Side-chain changes in a minibinder against a bacterial thioesterase

A phenylalanine on a β-strand marks this site on a thioesterase from Gammaproteobacteria. Around it the strands present hydrophobic side chains, a tyrosine and a lysine, bordered by a short threonine-containing loop and the long C-terminal tail.

Target sequence: MKNKPTFDLPPHAQAIGIELVNFGDRRCVLKVPYAEDLVGDPDTGVLHGGVITATLDNASGWAVRGHEDWFEGLSMATLDIRIDYMRPAEPLKDLIVQSECYKMTKTIAFVRGMAHQEDLEDPVATSVAAFMLGTPNTSGRNL

Starting binder, 91 residues: GSPYTFDEAVEIFLDAAKNYTKAEWMKLVREFAAPYGDNPGFIKYGENVFDDALEIKAEYGNDPEEREYALRTLAAFLSRVYLDAVAAAEQ

Co-folded model of the target and the binder:
Amino acid sequence: MKNKPTFDLPPHAQAIGIELVNFGDRRCVLKVPYAEDLVGDPDTGVLHGGVITATLDNASGWAVRGHEDWFEGLSMATLDIRIDYMRPAEPLKDLIVQSECYKMTKTIAFVRGMAHQEDLEDPVATSVAAFMLGTPNTSGRNL
Amino acid sequence: GSPYTFDEAVEIFLDAAKNYTKAEWMKLVREFAAPYGDNPGFIKYGENVFDDALEIKAEYGNDPEEREYALRTLAAFLSRVYLDAVAAAEQ
Repeated sequence: MKNKPTFDLPPHAQAIGIELVNFGDRRCVLKVPYAEDLVGDPDTGVLHGGVITATLDNASGWAVRGHEDWFEGLSMATLDIRIDYMRPAEPLKDLIVQSECYKMTKTIAFVRGMAHQEDLEDPVATSVAAFMLGTPNTSGRNL
Repeated sequence: GSPYTFDEAVEIFLDAAKNYTKAEWMKLVREFAAPYGDNPGFIKYGENVFDDALEIKAEYGNDPEEREYALRTLAAFLSRVYLDAVAAAEQ
């Protein structure tokens, strides 16, 4: 039986205040509680786009780590993430990000993601990501 | 250094992923590895890439645009790993 990895985030994601809702079964759900220091435009209260980007990137990686084929020591690096921004996030509301790893092989994983504010039919952003898996230790291409 | 740029290696690996048998692919991968010490990590990674390319061709047979994207992505991965192996051999 494979051990599920311990959830963790890099310092910049911790500073945003990203919270784990759940990960596993090829998915990850994260929440970013609204905070005024995350605002990109003080006149409107709209969240900084970097908050959305960082949260989608982290959720995508943890969707891969939540895949049943993932194992401790498997190298993993993001090659490409494309994000389509649909609308600004509303002020004074939390951001929910959910991602699904829909394909995983020895060398590649594909992940789709969505950022929303509790309305799945009105997303703030959507994403598709590709991850390199299982690269050799030739030059330190690690996450 | 490498006689191939990143993009040139991608096109070589993509064409091979589409058209080669596994034996032809492994010969290509070993030829790419030979000037840089027959790096066994690179050779094993190349084998894994081809096995995944076979799986992609089987799974995406009805979606040629998605198949092309996935195969090109694998070729790009191998090209990056190749150039890293070249750089490592020069240190």

The binder meets the target mainly through helices 3 and 4. All structures here are computer models, and every effect on binding is predicted from them, not measured. Each design is compared with the parent, the best sequence so far, and its mutations carry forward only if it replaces that parent.

The first design, A76K on helix 4, performs like the parent in silico. Ala76 has no stable contact with the target, and the longer lysine only grazes the target's Leu79, apparently too little to matter.

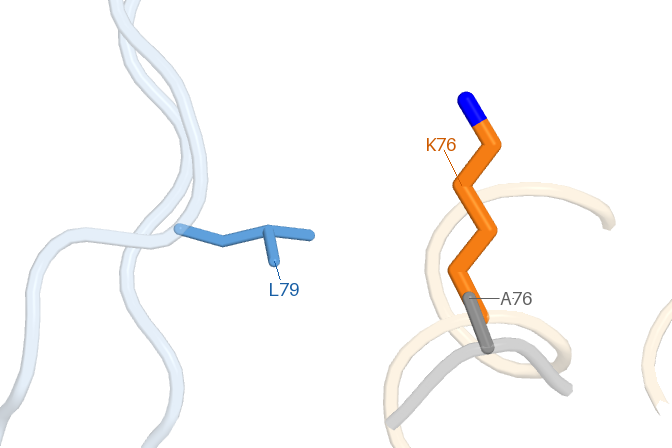
A76K beside target Leu79, with the old side chain in gray, the new one in orange and target residues in blue. In every panel, a dashed line is a polar contact in that particular model; the text follows the consensus of the predictions, so the two can differ.

N39R/D52E is predicted to destabilize the complex severely. The binder's Asp52, on helix 3, hydrogen-bonds to the target's Thr105 and Thr107 and to the backbone of Lys106 and Thr107, while Asn39 lies in a binder loop with no regular partner. The variant cannot be placed reliably on the target. An extra methylene could push the carboxylate out of register with the target loop, though the arginine may share the blame.

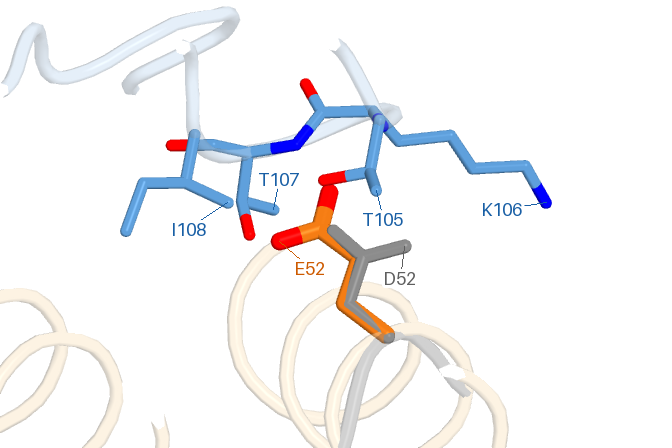
D52E, superimposed on the parent's pose, with target Thr105, Lys106, Thr107 and Ile108.

D84E, late in helix 4, is expected to leave affinity unchanged. The aspartate only brushes Thr138 in the target's tail, and glutamate gives up that touch at no evident cost.

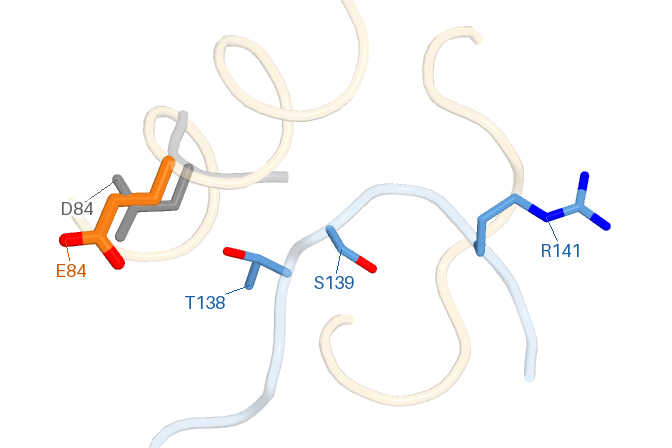
D84E with target Thr138, Ser139 and Arg141.

With F77Y, the modelled interface deteriorates. Phe77, midway along helix 4, rests against the target's Leu79, Thr107, Ile108, Phe131 and Met132. Tyrosine keeps most of this packing and adds hydrogen bonds to the backbone of target Ala130 and Phe131. Those bonds probably fail to repay the cost of stripping water from a hydroxyl in so hydrophobic a patch.

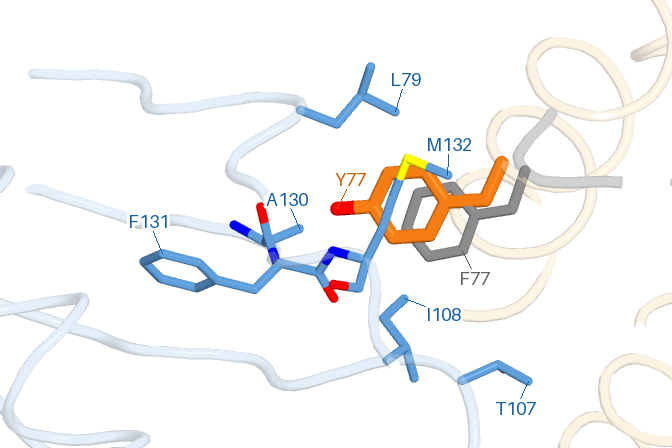
F77Y among target Leu79, Ile108, Ala130, Phe131 and Met132.

D51S/E59Q, both on helix 3, is expected to reduce affinity. Serine loses the faint contact of Asp51 with the target's Lys106. Gln59 still lies against the target's Lys103, but offers a neutral hydrogen bond where Glu59 forms a salt bridge. Both mutations remove negative charge near a lysine, and this design alone cannot separate them.

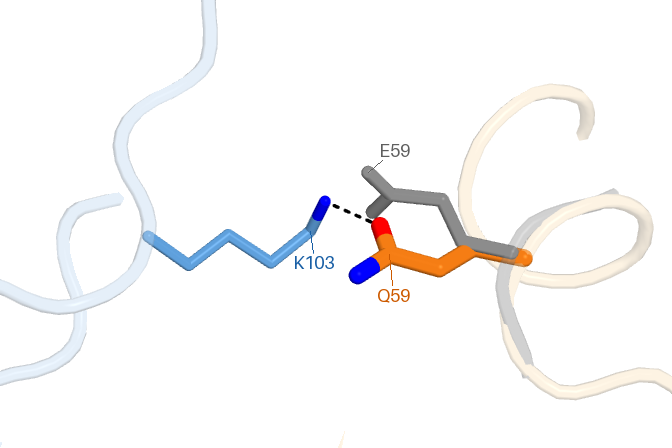
E59Q with target Lys103.

D84L is predicted neither to stabilize nor to destabilize the complex. In place of the aspartate's light touch on target Thr138, leucine leans on Leu143, the target's last residue, as does the binder's Val81. A chain end is often mobile, which may make packing there worth little.

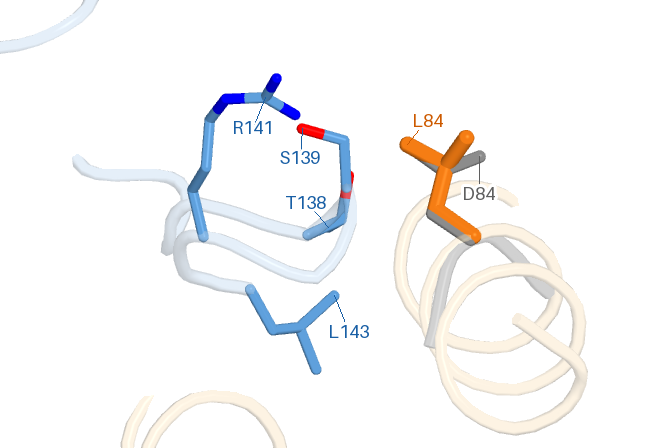
D84L with target Thr138, Ser139, Arg141 and Leu143.

E59Q on its own underperforms the parent in silico. Again the salt bridge to the target's Lys103 becomes a hydrogen bond, so the earlier pair's loss does not require D51S. Glutamine and glutamate are nearly the same size, which points to charge as the useful property.

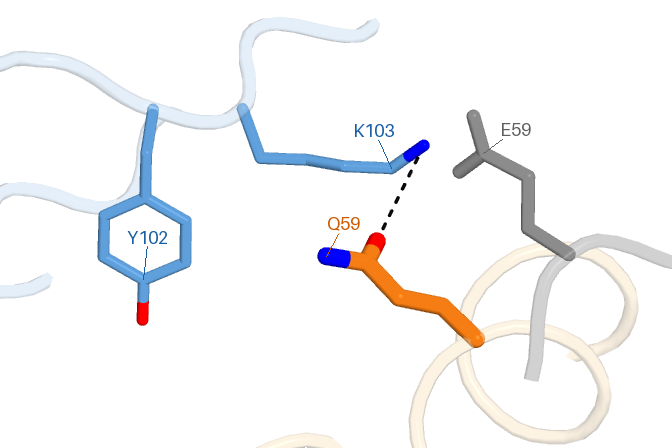
E59Q with target Tyr102 and Lys103.

A70M, on helix 4, is predicted to stabilize the complex greatly. Alanine reaches only the target's Phe110, whereas methionine extends across Tyr102, Lys103 and Phe110. Its flexible, nonpolar chain suits a surface of aromatic rings and a lysine's hydrocarbon stem, and likely fills space that alanine leaves empty. Along the same helix, Glu66 gains a hydrogen bond to target Tyr102, Thr73 meets target Phe110, and Phe77 meets target Ala130. This design becomes the parent.

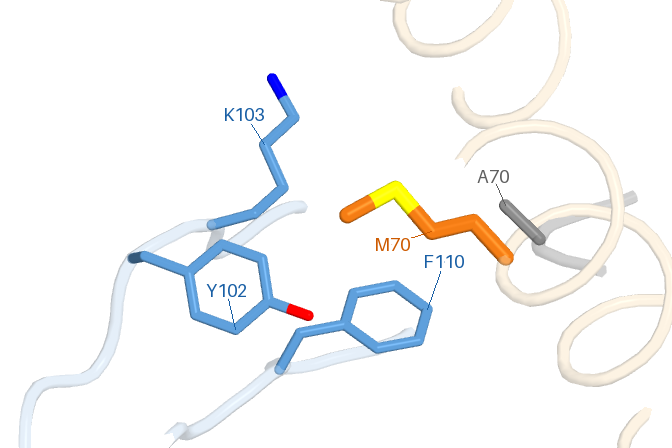
A70M with target Tyr102, Lys103 and Phe110.

Y45W, on helix 3, is expected neither to help nor to hurt. Tyrosine lies along the target's Thr107, Gly134, Thr135 and Pro136, and tryptophan keeps only Pro136. The binder's Phe77 also trades target Ile108, Ala130 and Phe131 for Thr107. The contacts do not explain why these losses are tolerated.

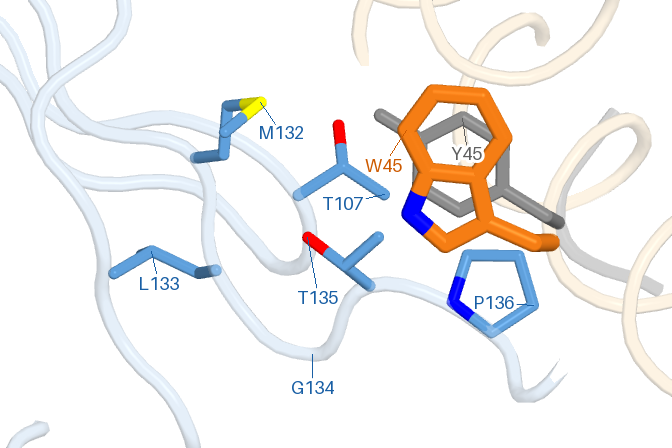
Y45W with target Thr107 and the stretch from Met132 to Pro136.

E55D/D84E matches the parent in silico. Although shorter, Asp55 on helix 3 preserves the glutamate's salt bridge with the target's Lys103, and either acid at binder position 84 just skims target Thr138. With the charge retained, length seems to matter little here.

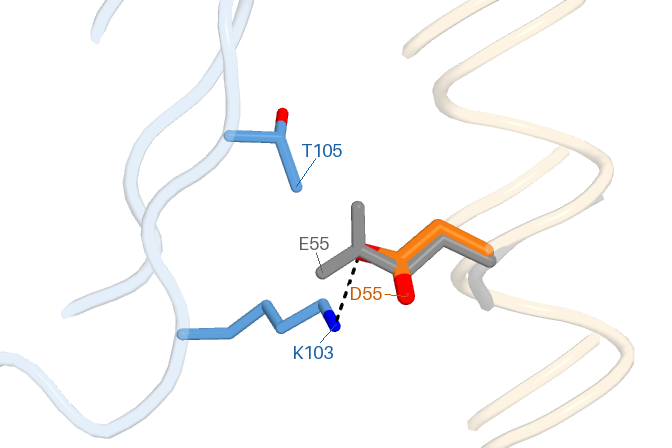
E55D with target Lys103 and Thr105.

For A23E/A85M, predicted affinity stays about level. Position 23, on helix 2, engages the target with neither side chain, and methionine at 85, on helix 4, loses alanine's marginal contact with target Thr138. The binder's Tyr69 picks up the target's Arg82, without a net benefit.

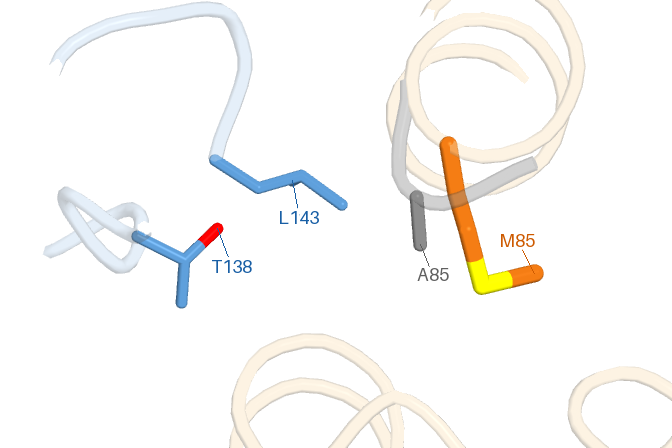
A85M with target Thr138 and Leu143.

R80Y, on helix 4, leaves the modelled interface no better or worse. Arginine and tyrosine both rest on the target's Met132, so the ring presumably stands in for the arginine's aliphatic stem.

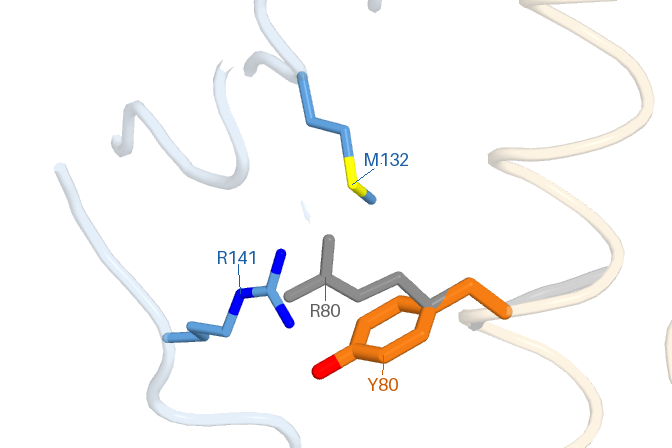
R80Y with target Met132 and Arg141.

V81I, at the next position, is expected to make little difference to affinity. In this parent valine contacts the target's Pro136, and isoleucine spreads to Met132 and Thr135 as well. The added methyl group fits, but perhaps buries too little surface to count.

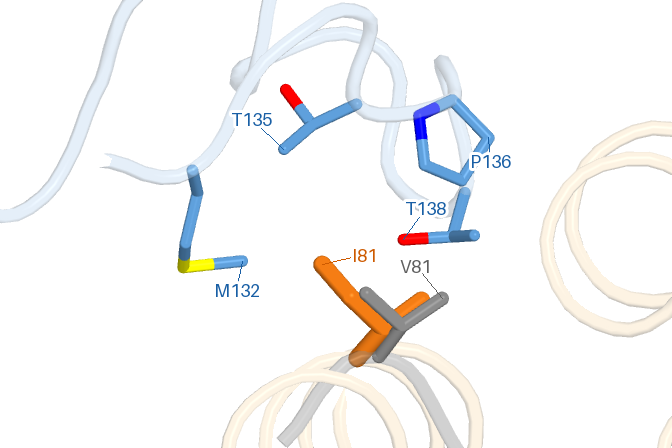
V81I with target Met132, Thr135, Pro136 and Thr138.

E66M, early in helix 4, runs level with the parent in silico. Glutamate lies against the target's Tyr102 and hydrogen-bonds to it, while methionine hardly reaches it. That bond appears dispensable, which suggests it is not the main source of the gain from A70M.

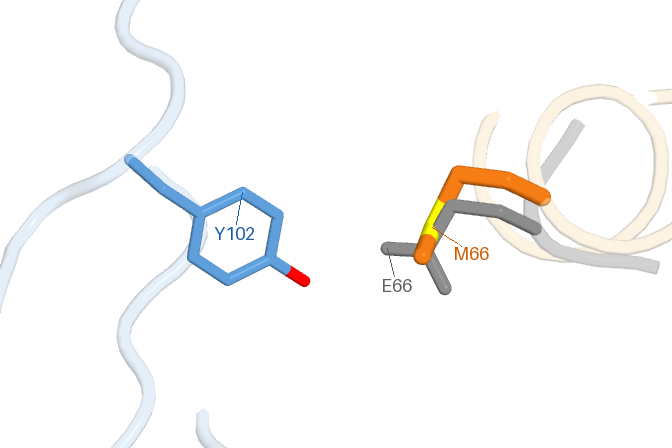
E66M with target Tyr102.

N48Q/D52H, on helix 3, is expected to reduce affinity sharply. In the parent, Asn48 sits against the target's Lys106 and Asp52 holds the loop from Thr105 to Thr107. The variant yields no trustworthy binding pose. Histidine is bulkier and mostly neutral, and is unlikely to reproduce a carboxylate's hydrogen bonds. Both designs that replace Asp52 thus fare very poorly, which implicates it, although neither changes it alone.

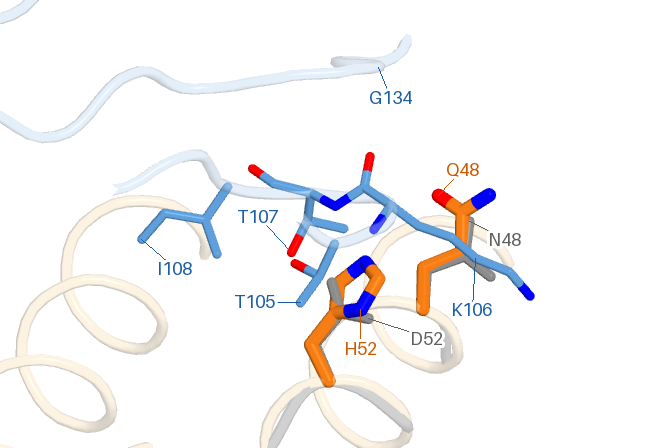
N48Q/D52H, superimposed on the parent's pose, with target Thr105 to Ile108 and Gly134.

With M70F/V81N, the modelled interface deteriorates markedly. Phenylalanine keeps the target's Lys103 and Phe110 but loses Tyr102. The binder also loses the Glu55 salt bridge and Glu59 packing with target Lys103, and the Glu66 hydrogen bond to target Tyr102. A rigid ring may disturb a corner to which methionine adapts. However, Asn81 puts a polar amide against target Pro136 where valine was, so either mutation could contribute.

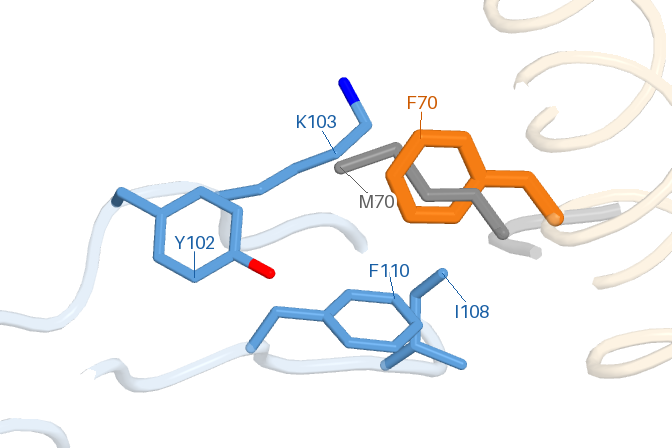
M70F with target Tyr102, Lys103, Ile108 and Phe110.

A85M/A87E, near the end of helix 4, is predicted to leave the complex about as stable. Methionine exchanges alanine's slight touch on target Thr138 for packing against Leu143, and binder position 87 has no lasting contact before or after. Once more, reaching the tip of the target's tail brings no clear return.

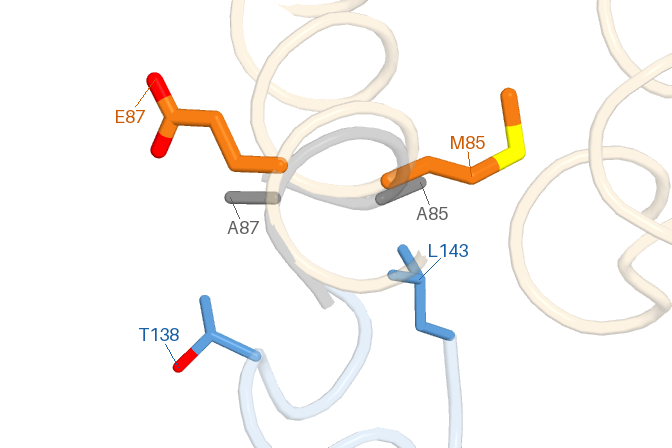
A85M/A87E with target Thr138 and Leu143.

T73W, on helix 4, neither outperforms nor underperforms in silico. Threonine contacts the target's Ile108 and Phe110; tryptophan keeps Phe110, leaves Ile108 and reaches the target's Asp80 and Ala130. There is room for the large ring, but its gains and losses may cancel.

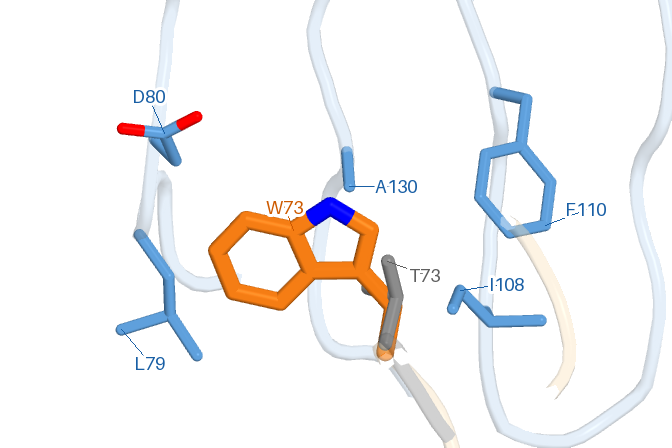
T73W with target Leu79, Asp80, Ile108, Phe110 and Ala130.

A76K/F77I is expected to enhance affinity. Lys76 lightly touches the target's Leu79 and Asp80, where alanine makes no stable contact. Ile77 keeps target Ile108 and Met132 while giving up Leu79, Ala130 and Phe131. Elsewhere, the binder's Tyr45 gains a hydrogen bond to the backbone of target Leu133 and Val81 meets target Thr135, while Asp52 loses its packing against target Lys106 but keeps its hydrogen bonds. A compact, nonpolar side chain at 77 may let the binder settle better against the start of the tail. Since A76K alone is neutral in the starting binder, F77I is the likelier cause, though it is never tested alone. Both mutations are kept.

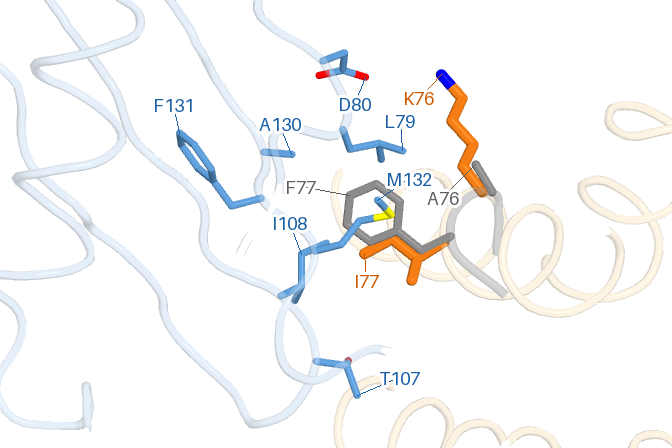
A76K/F77I with target Leu79, Asp80, Ile108, Ala130, Phe131 and Met132.

The best design overall is A70M/A76K/F77I, which far outperforms the starting binder in silico and has a confidently modelled interface.

Final sequence: GSPYTFDEAVEIFLDAAKNYTKAEWMKLVREFAAPYGDNPGFIKYGENVFDDALEIKAEYGNDPEEREYMLRTLAKILSRVYLDAVAAAEQ

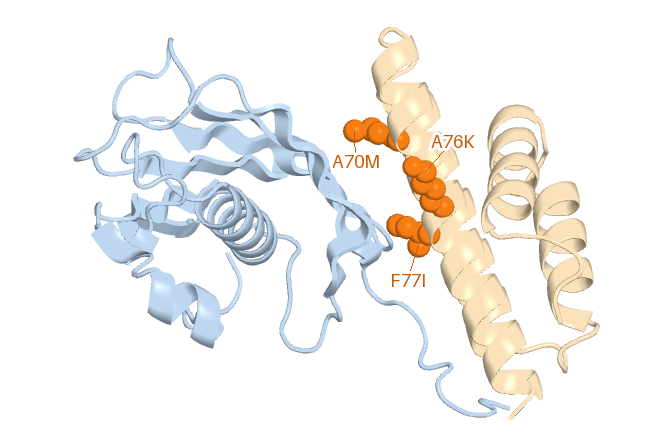
The final complex, with the target in pale blue, the binder in pale orange and the side chains that differ from the start as orange spheres.

Against this target, the predictions favor well-fitted nonpolar side chains where helix 4 crosses the strands. At binder position 70 that means a flexible methionine spanning the target's Tyr102, Lys103 and Phe110. At 77 it means a hydrophobic residue against target Ile108 and Met132, with isoleucine, alongside Lys76, the best of those tried. On helix 3 they favor acids: aspartate at 52 for the target loop from Thr105 to Thr107, and glutamate at 59 with either acid at 55 for target Lys103.

They argue against neutralizing position 59, placing tyrosine at 77, combining Phe70 with Asn81 and, on the evidence of paired mutations, replacing Asp52. Binder positions 45, 66, 73 and 80 tolerate the substitutions tried, as 81 does isoleucine, and extra contact with the tip of the target's tail from 84 or 85 brings no clear predicted gain.